Side-chain changes in a nanobody against a bacterial CBS-domain protein

The target is a bacterial cytosolic protein containing multiple CBS domains, possibly represented here by one domain: MGETINDQVAKHIEIRNNQIVVEVTPQLTNQFGTLSKSVTVAIIEETIKSVMRKHKKLEVMIESLNIFYIRTVQIESEVEVLYTILDMGRNFAKVEVSMESAKQPVAKALIMCQLLDH

The starting binder is a nanobody, numbered sequentially along its chain: QVKLEESGGGSVQTGGSLRLTCAASGRTDDIFLSGWFRQAPGKEREFVSGIFWSGVVIGYADSVKGRFTISRDNAKNTVDLQMNSLKPEDTAIYYCAAKELLSIRLRESGFEYWGQGTQVTVSS

Co-folded model of the target and the binder:
């Protein structure tokens, strides 16, 4: 796929920081013993809010979250959450989140944030 | 850095209610996740409930689901645990815990900051 080449050539400032590790315990799973989709969304949203507050000193509101679920994750697995700020203006941020387990893709999300005034 | 102090423990009869409060002070803006653990005599400290610092609940231990409610008050820097329909099995020292690292492990080893604990005793 030409995505990787385009990412390099697009001259975006791609910020890939802090891998977040999630241990999948029973509290995070659905009735089938796999990581719950609602918990997955919560993890993504809370990660973005925390990252923006801690590293950019910005409060944000999630305006949209488009998520693509690729693979289920069983209890006792670990999930790595990777984020990239794709674009950032005065009032908005576009963030991509990739989730992986054992180097296999689990989910990918594109998030649009509204940056709140301070 | 972060200091945690529990309050609201005490004695109650089976079927009663108690509300625990954890007050956080210090560098509270760095907190990512907070929660409650408990330890009964002779047992290991176990996870009870967790909440993101934003106020979004992450989960409950199966033994307390439907009876306990965790919540956060943004204005007060507190994390509360409302405990209803209490049973003798809920007797334990309850500990408030918090972490600032962006990892999610709902085990004792996954939390960095701890209160000194508050006793809850439920009599028959």
């Amino acid at each position: 796929m030409g995505e990787t080449i385009n990412d390099q050539v697009a001259k975006h400032i791609e910020i890939r920081n802090n891998q977040i590790v999630v241990e999948v315990t029973p509290q995070l799973t659905n009735q089938f013993g796999t990581l719950s989709k609602s918990v997955t969304v919560a993890i993504i949203e809370e990660t973005i809010k925390s990252v923006m507050r801690k590293h950019k000193k910005l409060e944000v509101m999630i305006e949209s979250l488009n998520i693509f679920y690729i693979r289920t994750v069983q209890i006792e697995s670990e999930v790595e959450v990777l984020y990239t700020i794709l674009d950032m203006g005065r009032n908005f941020a576009k963030v991509e989140v990739s989730m992986e387990s054992a180097k296999q893709p689990v989910a990918k999300a594109l998030i649009m944030c509204q940056l709140l005034d301070h | 850095q972060v200091k945690l102090e529990e309050s609201g423990g005490g004695s109650v009869q089976t079927g009663g209610s108690l509300r625990l409060t954890c007050a956080a002070s210090g560098r509270t803006d760095d907190i990512f996740l907070s929660g409650w653990f408990r330890q009964a005599p002779g047992k290991e400290r176990e996870f009870v409930s967790g909440i993101f610092w934003s106020g979004v609940v992450i989960g409950y231990a199966d033994s307390v689901k439907g009876r306990f409610t965790i919540s956060r008050d943004n204005a007060k820097n507190t994390v509360d645990l409302q405990m209803n329909s209490l049973k003798p099995e809920d007797t334990a020292i309850y500990y408030c815990a918090a972490k600032e690292l962006l990892s999610i492990r709902l085990r004792e080893s996954g939390f960095e900051y701890w209160g000194q604990g508050t006793q809850v005793t439920v009599s028959s």

All structures and binding effects described here are computed, not measured.

The first variant carries E100V in the binder's CDR3 and is predicted to bind far more poorly than the starting design, which serves as the reference. E100 only grazes target K54, yet with valine the complex can no longer be modelled reliably. So slight a contact explains little, although an acidic side chain may be useful near the lysine's positive charge.

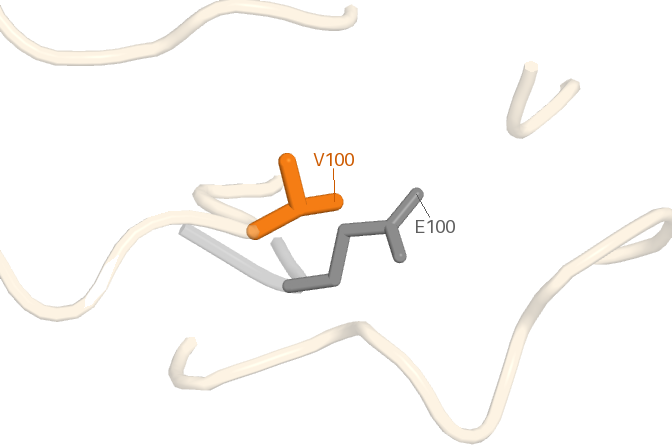
Binder change E100V is shown in the close-up colours of gray for the old side chain, orange for the new and blue for the target, though no target residue is near enough to appear here. Only one of the repeated predictions is pictured each time, with dashes for its possible hydrogen bonds; only those that persist from model to model count as bonds in the text.

The CDR3 pair L106I+R107N is expected to reduce affinity sharply. In the reference, binder L106 lies against target Q27 and L28, and binder R107 forms a salt bridge with target E23. Isoleucine branches closer to the backbone than leucine, and asparagine is too short and lacks the charge to replace arginine. Either could account for the variant's uncertain placement on the target.

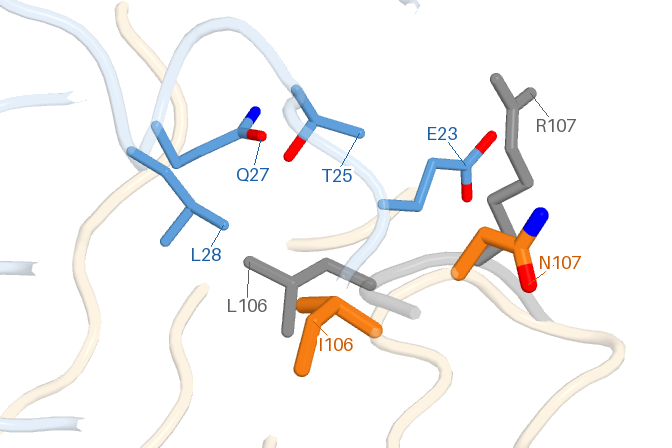
Binder changes L106I+R107N are laid onto the reference pose beside target E23, T25, Q27 and L28.

With F32V+L102S, predicted binding is reduced. Binder F32 in CDR1 rests on E46 and S50 of a target helix, while binder L102 in CDR3 meets I20 of a target strand. Both replacements remove nonpolar surface, which plausibly loosens the fit. The variant has no dependable modelled position, and the two effects cannot be separated.

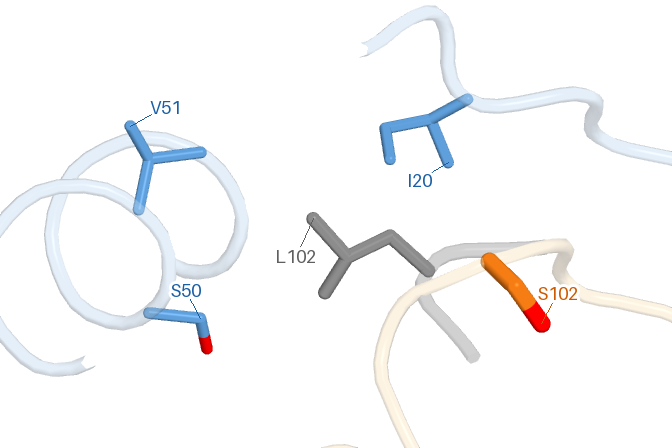
Binder change L102S is shown with target I20, S50 and V51.

The modelled interface deteriorates severely with I104Y+R107L, both in CDR3. Binder I104 makes backbone-to-backbone hydrogen bonds with target V21 and E23, as neighbouring strands do, and sets its side chain against target V22 and I43. Tyrosine may be too large for that space, while leucine at binder position 107 cannot keep the salt bridge to target E23. No clear binding arrangement emerges, and either change could be responsible.

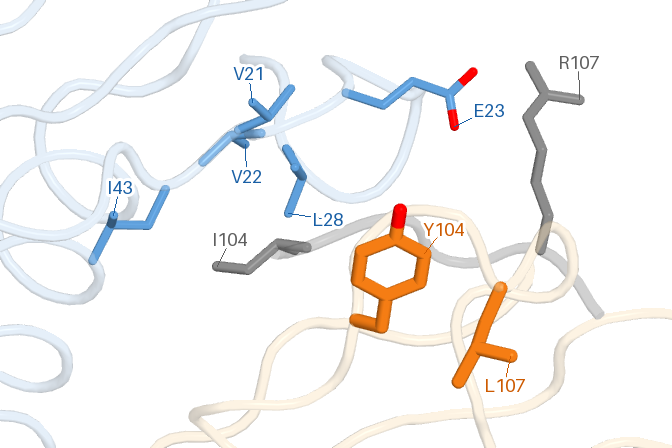
Binder changes I104Y+R107L are superimposed on the reference pose with target V21, V22, E23, L28 and I43.

S54N, in CDR2, is predicted to be very harmful. Binder S54 hydrogen-bonds to target E46, whereas the asparagine variant cannot be placed with confidence. Asparagine can also donate hydrogen bonds, so polarity alone seems insufficient. The site probably depends on the small size and short reach of serine.

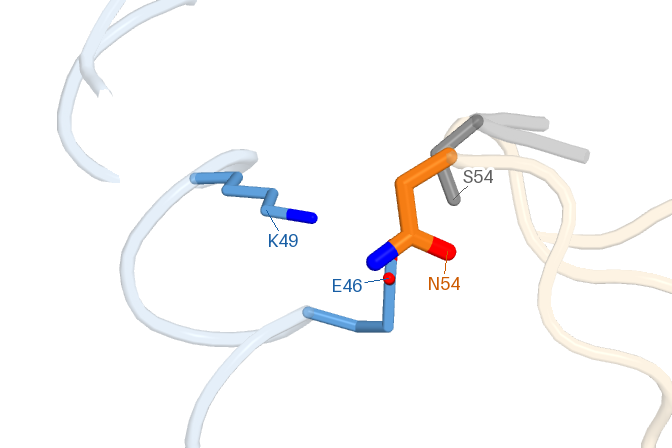
Binder change S54N is laid onto the reference pose near target E46 and K49.

V56F, also in CDR2, is expected to enhance affinity. Binder V56 touches target E46, and the phenylalanine instead lies against target A42, one turn earlier in the same helix. Alanine's small side chain leaves room for a ring, which probably finds a better nonpolar partner there than valine does in glutamate. This variant becomes the reference.

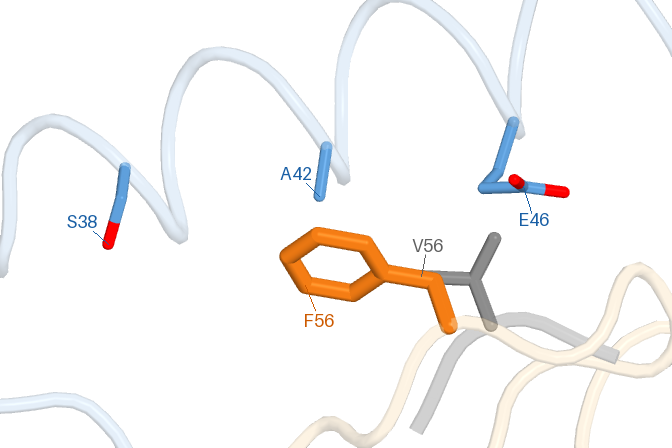
Binder change V56F is shown with target S38, A42 and E46.

Adding D29Y+W53R, in CDR1 and CDR2 respectively, gives a better predicted binder. Binder D29 makes a backbone hydrogen bond to target R53, whereas Y29 packs against that arginine, a common pairing for an aromatic ring. Binder W53 has no consistent target contact, and the arginine replacing it also lies against target R53. Their like charges would ordinarily repel, although arginines can stack through their flat ends. In CDR3, binder S103 now touches target V21 and hydrogen-bonds to its backbone. The gain cannot be assigned to either change alone, and both pass into the reference.

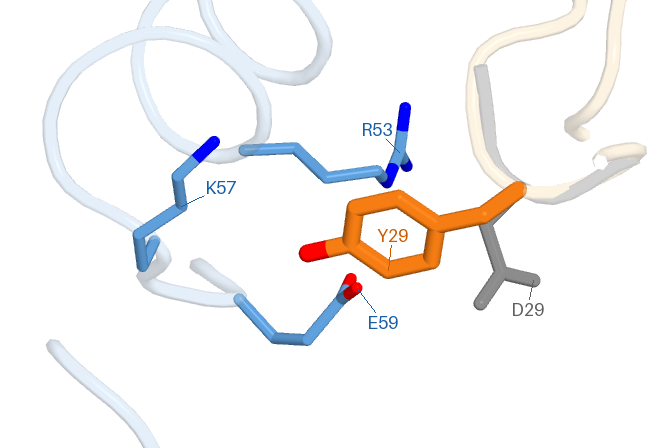
Binder change D29Y is shown with target R53, K57 and E59.

Predicted binding falls steeply with F52A+I58V. These CDR2 residues contact different target helices, binder F52 at target E46 and binder I58 at target L28. Alanine removes the whole ring and valine shortens the isoleucine by one carbon. The variant has no well-defined position on the target, perhaps because one or both changes leave a gap.

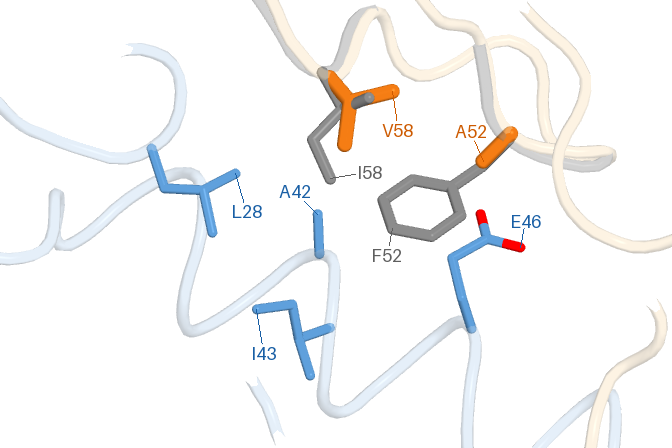
Binder changes F52A+I58V are overlaid on the reference pose with target L28, A42, I43 and E46.

L106V makes a much poorer predicted binder. In the current reference, binder L106 in CDR3 lies against target L28, and with valine the modelled complex becomes unreliable. Because this change stands alone, it shows that position 106 is itself sensitive. Valine is still hydrophobic, so the likely problem is its shorter reach or its branching next to the backbone.

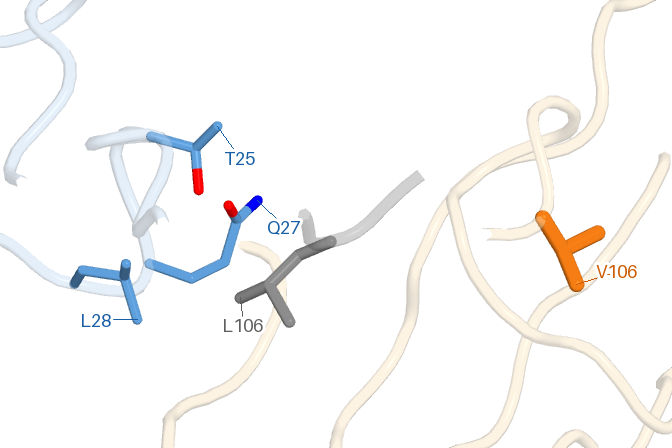
Binder change L106V is placed on the reference pose beside target T25, Q27 and L28.

I58P in CDR2 is expected to reduce affinity greatly. Binder I58 also leans on target L28, and the proline variant yields no trustworthy arrangement of the two proteins. Proline offers less reach, removes a backbone NH and restricts the chain's shape, so it may disturb both the contact and the nanobody's local fold.

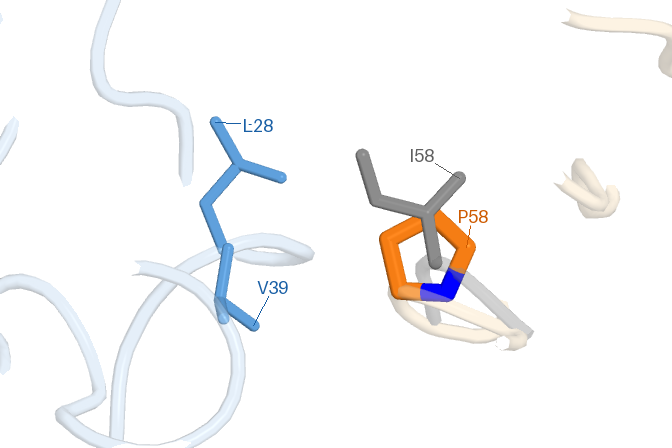
Binder change I58P is laid onto the reference pose with target L28 and V39.

With E100W in CDR3, the modelled interface deteriorates markedly. In this reference binder E100 makes a backbone hydrogen bond to target K54, whereas tryptophan only brushes the lysine. A backbone bond does not require a particular side chain, but a bulky replacement may shift the loop. Together with E100V, the result suggests that a nonpolar residue is a poor substitute for glutamate beside this positive charge.

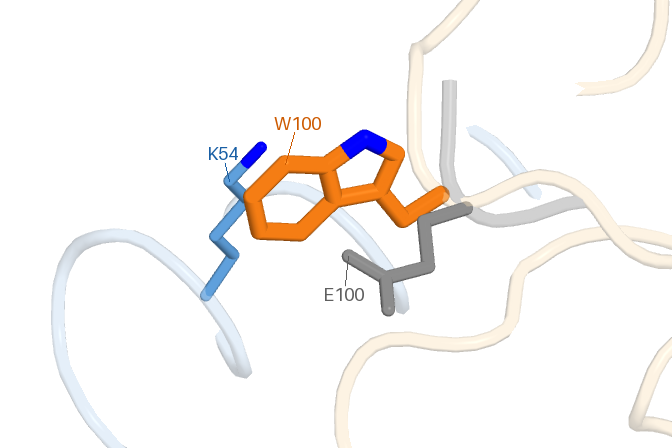
Binder change E100W is shown with target K54.

The CDR2 combination F52Y+R53Y is predicted to be strongly harmful. Binder F52 rests on target E46 and binder R53 on target R53, but the variant's placement is uncertain. The added hydroxyl at position 52 may not fit, or tyrosine at position 53 may lose a useful arginine contact. Removing the like-charge pair does not yield a net gain in this combination.

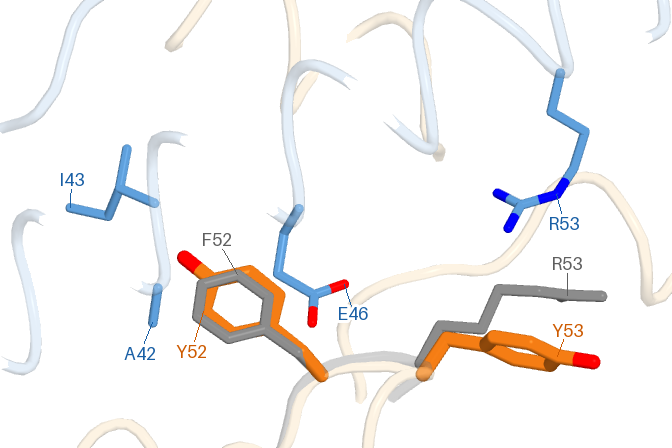
Binder changes F52Y+R53Y are superimposed on the reference pose with target A42, I43, E46 and R53.

Predicted binding is improved by L101G in CDR3. Both the leucine and the glycine make only marginal contact with target K54, so the contacts do not explain the gain. Glycine may let the loop adopt a more comfortable backbone shape. The reference now includes this change along with D29Y, W53R and V56F.

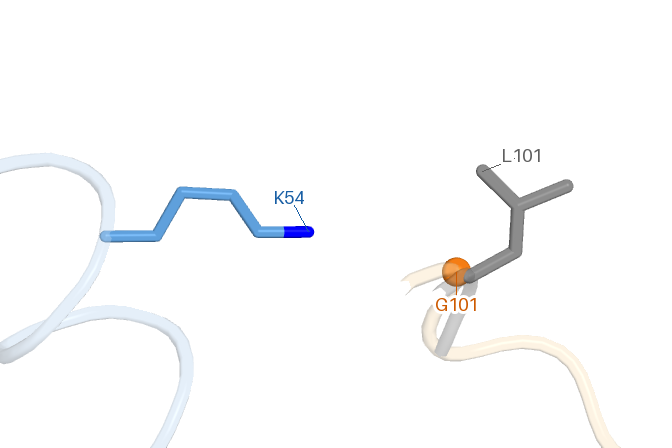
Binder change L101G is shown with target K54.

D30M+S54Q is expected to weaken binding greatly, and the complex is no longer modelled with confidence. Binder D30 in CDR1 sits at the fringe of target K54, and methionine removes its complementary charge. Binder S54 in CDR2 hydrogen-bonds to target E46, and glutamine is considerably longer. The result agrees with S54N in suggesting little room at position 54, though D30M may contribute too.

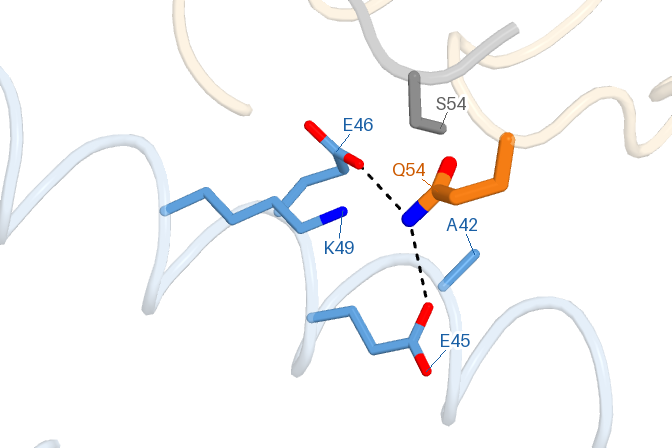
Binder change S54Q is shown with target A42, E45, E46 and K49.

Y29F, in CDR1, leaves predicted binding essentially unchanged. In the reference, binder Y29 lies against target R53 and also hydrogen-bonds to target E59. Phenylalanine keeps the arginine contact but has no hydroxyl for the hydrogen bond. That bond therefore appears to add little, perhaps because water can satisfy the same groups. The reference keeps tyrosine.

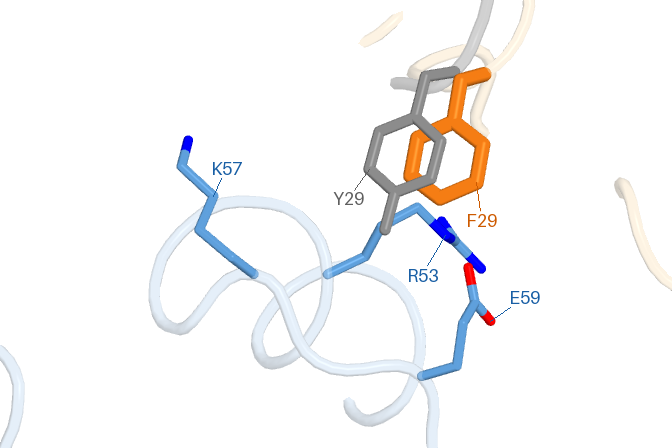
Binder change Y29F is shown with target R53, K57 and E59.

L106F in CDR3 gives a far poorer predicted binder. Where binder L106 fits against target L28, the phenylalanine variant has no reliably modelled contacts. Since the smaller valine also incurs a large loss, this site seems to select for leucine's shape, with neither hydrophobicity nor extra bulk being enough.

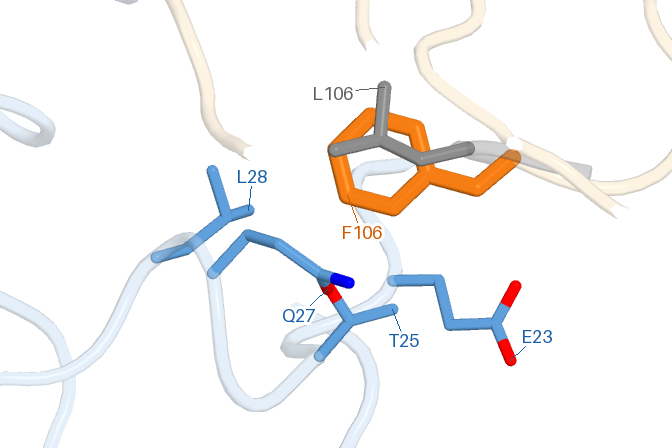
Binder change L106F is shown with target E23, T25, Q27 and L28.

With S103R+L106P, both in CDR3, predicted binding is greatly reduced and the binder's position becomes uncertain. Binder S103 nestles against target V21 and hydrogen-bonds to its backbone, where a long arginine may be hard to accommodate. Proline removes the leucine that meets target L28 and constrains the loop. Given the sensitivity of position 106, the loss cannot be attributed specifically to S103R.

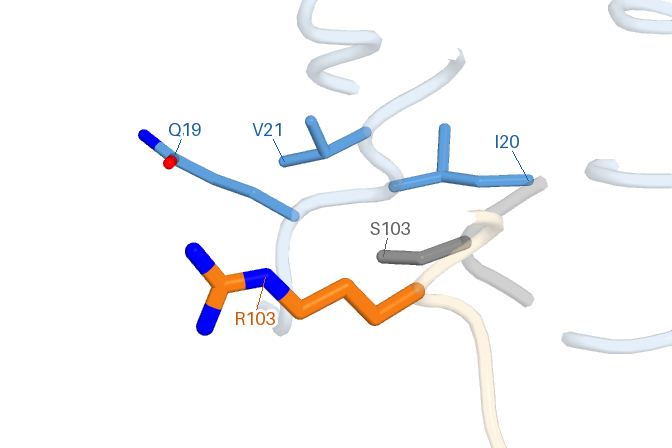
Binder change S103R is shown with target Q19, I20 and V21.

The best design overall carries D29Y+W53R+V56F+L101G. It is a far better predicted binder than the starting nanobody, and its interface is modelled with confidence.

Its sequence is: QVKLEESGGGSVQTGGSLRLTCAASGRTYDIFLSGWFRQAPGKEREFVSGIFRSGFVIGYADSVKGRFTISRDNAKNTVDLQMNSLKPEDTAIYYCAAKEGLSIRLRESGFEYWGQGTQVTVSS

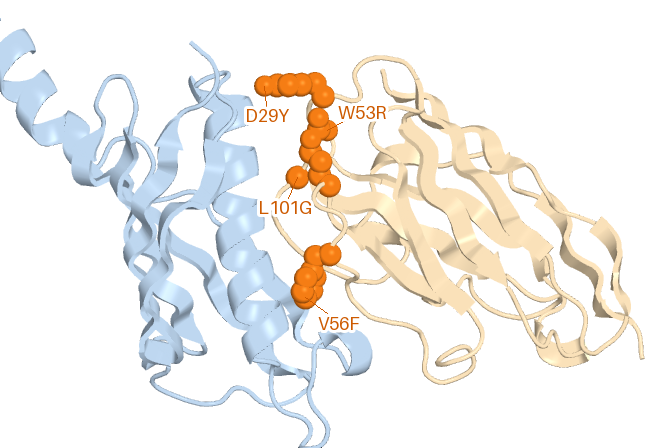
The whole final complex is shown with the target in pale blue, the binder in pale orange and the side chains that differ from the start as orange spheres.

Against this target, the predictions favor a CDR3 that runs along the strand from target I20 to E23. Binder L102 and I104 supply aliphatic packing, I104 pairs with the target backbone, the small S103 hydrogen-bonds to target V21, and R107 supplies a positive charge for target E23. These positions were changed only in pairs, so their individual importance is less certain. Binder R105, against target V21 and E23, and framework F47, against target Q27, complete this side of the interface but remain untested.

On the target's helices, the predictions favor leucine at binder position 106 and retention of I58, both against target L28. Target E46 is met by the small hydroxyl side chain of binder S54 and the rings of binder F32 and F52, while target A42 suits phenylalanine at binder position 56. Target R53 accepts tyrosine or phenylalanine at binder position 29, in designs that also have arginine at 53. Near target K54, glutamate at binder position 100 and glycine at 101 are preferred. The changes to avoid are a smaller or bulkier residue at 106, a longer one at 54, proline at 58 and nonpolar replacements at 100, with caution also warranted in trimming the other hydrophobic contacts or removing the charge at 107.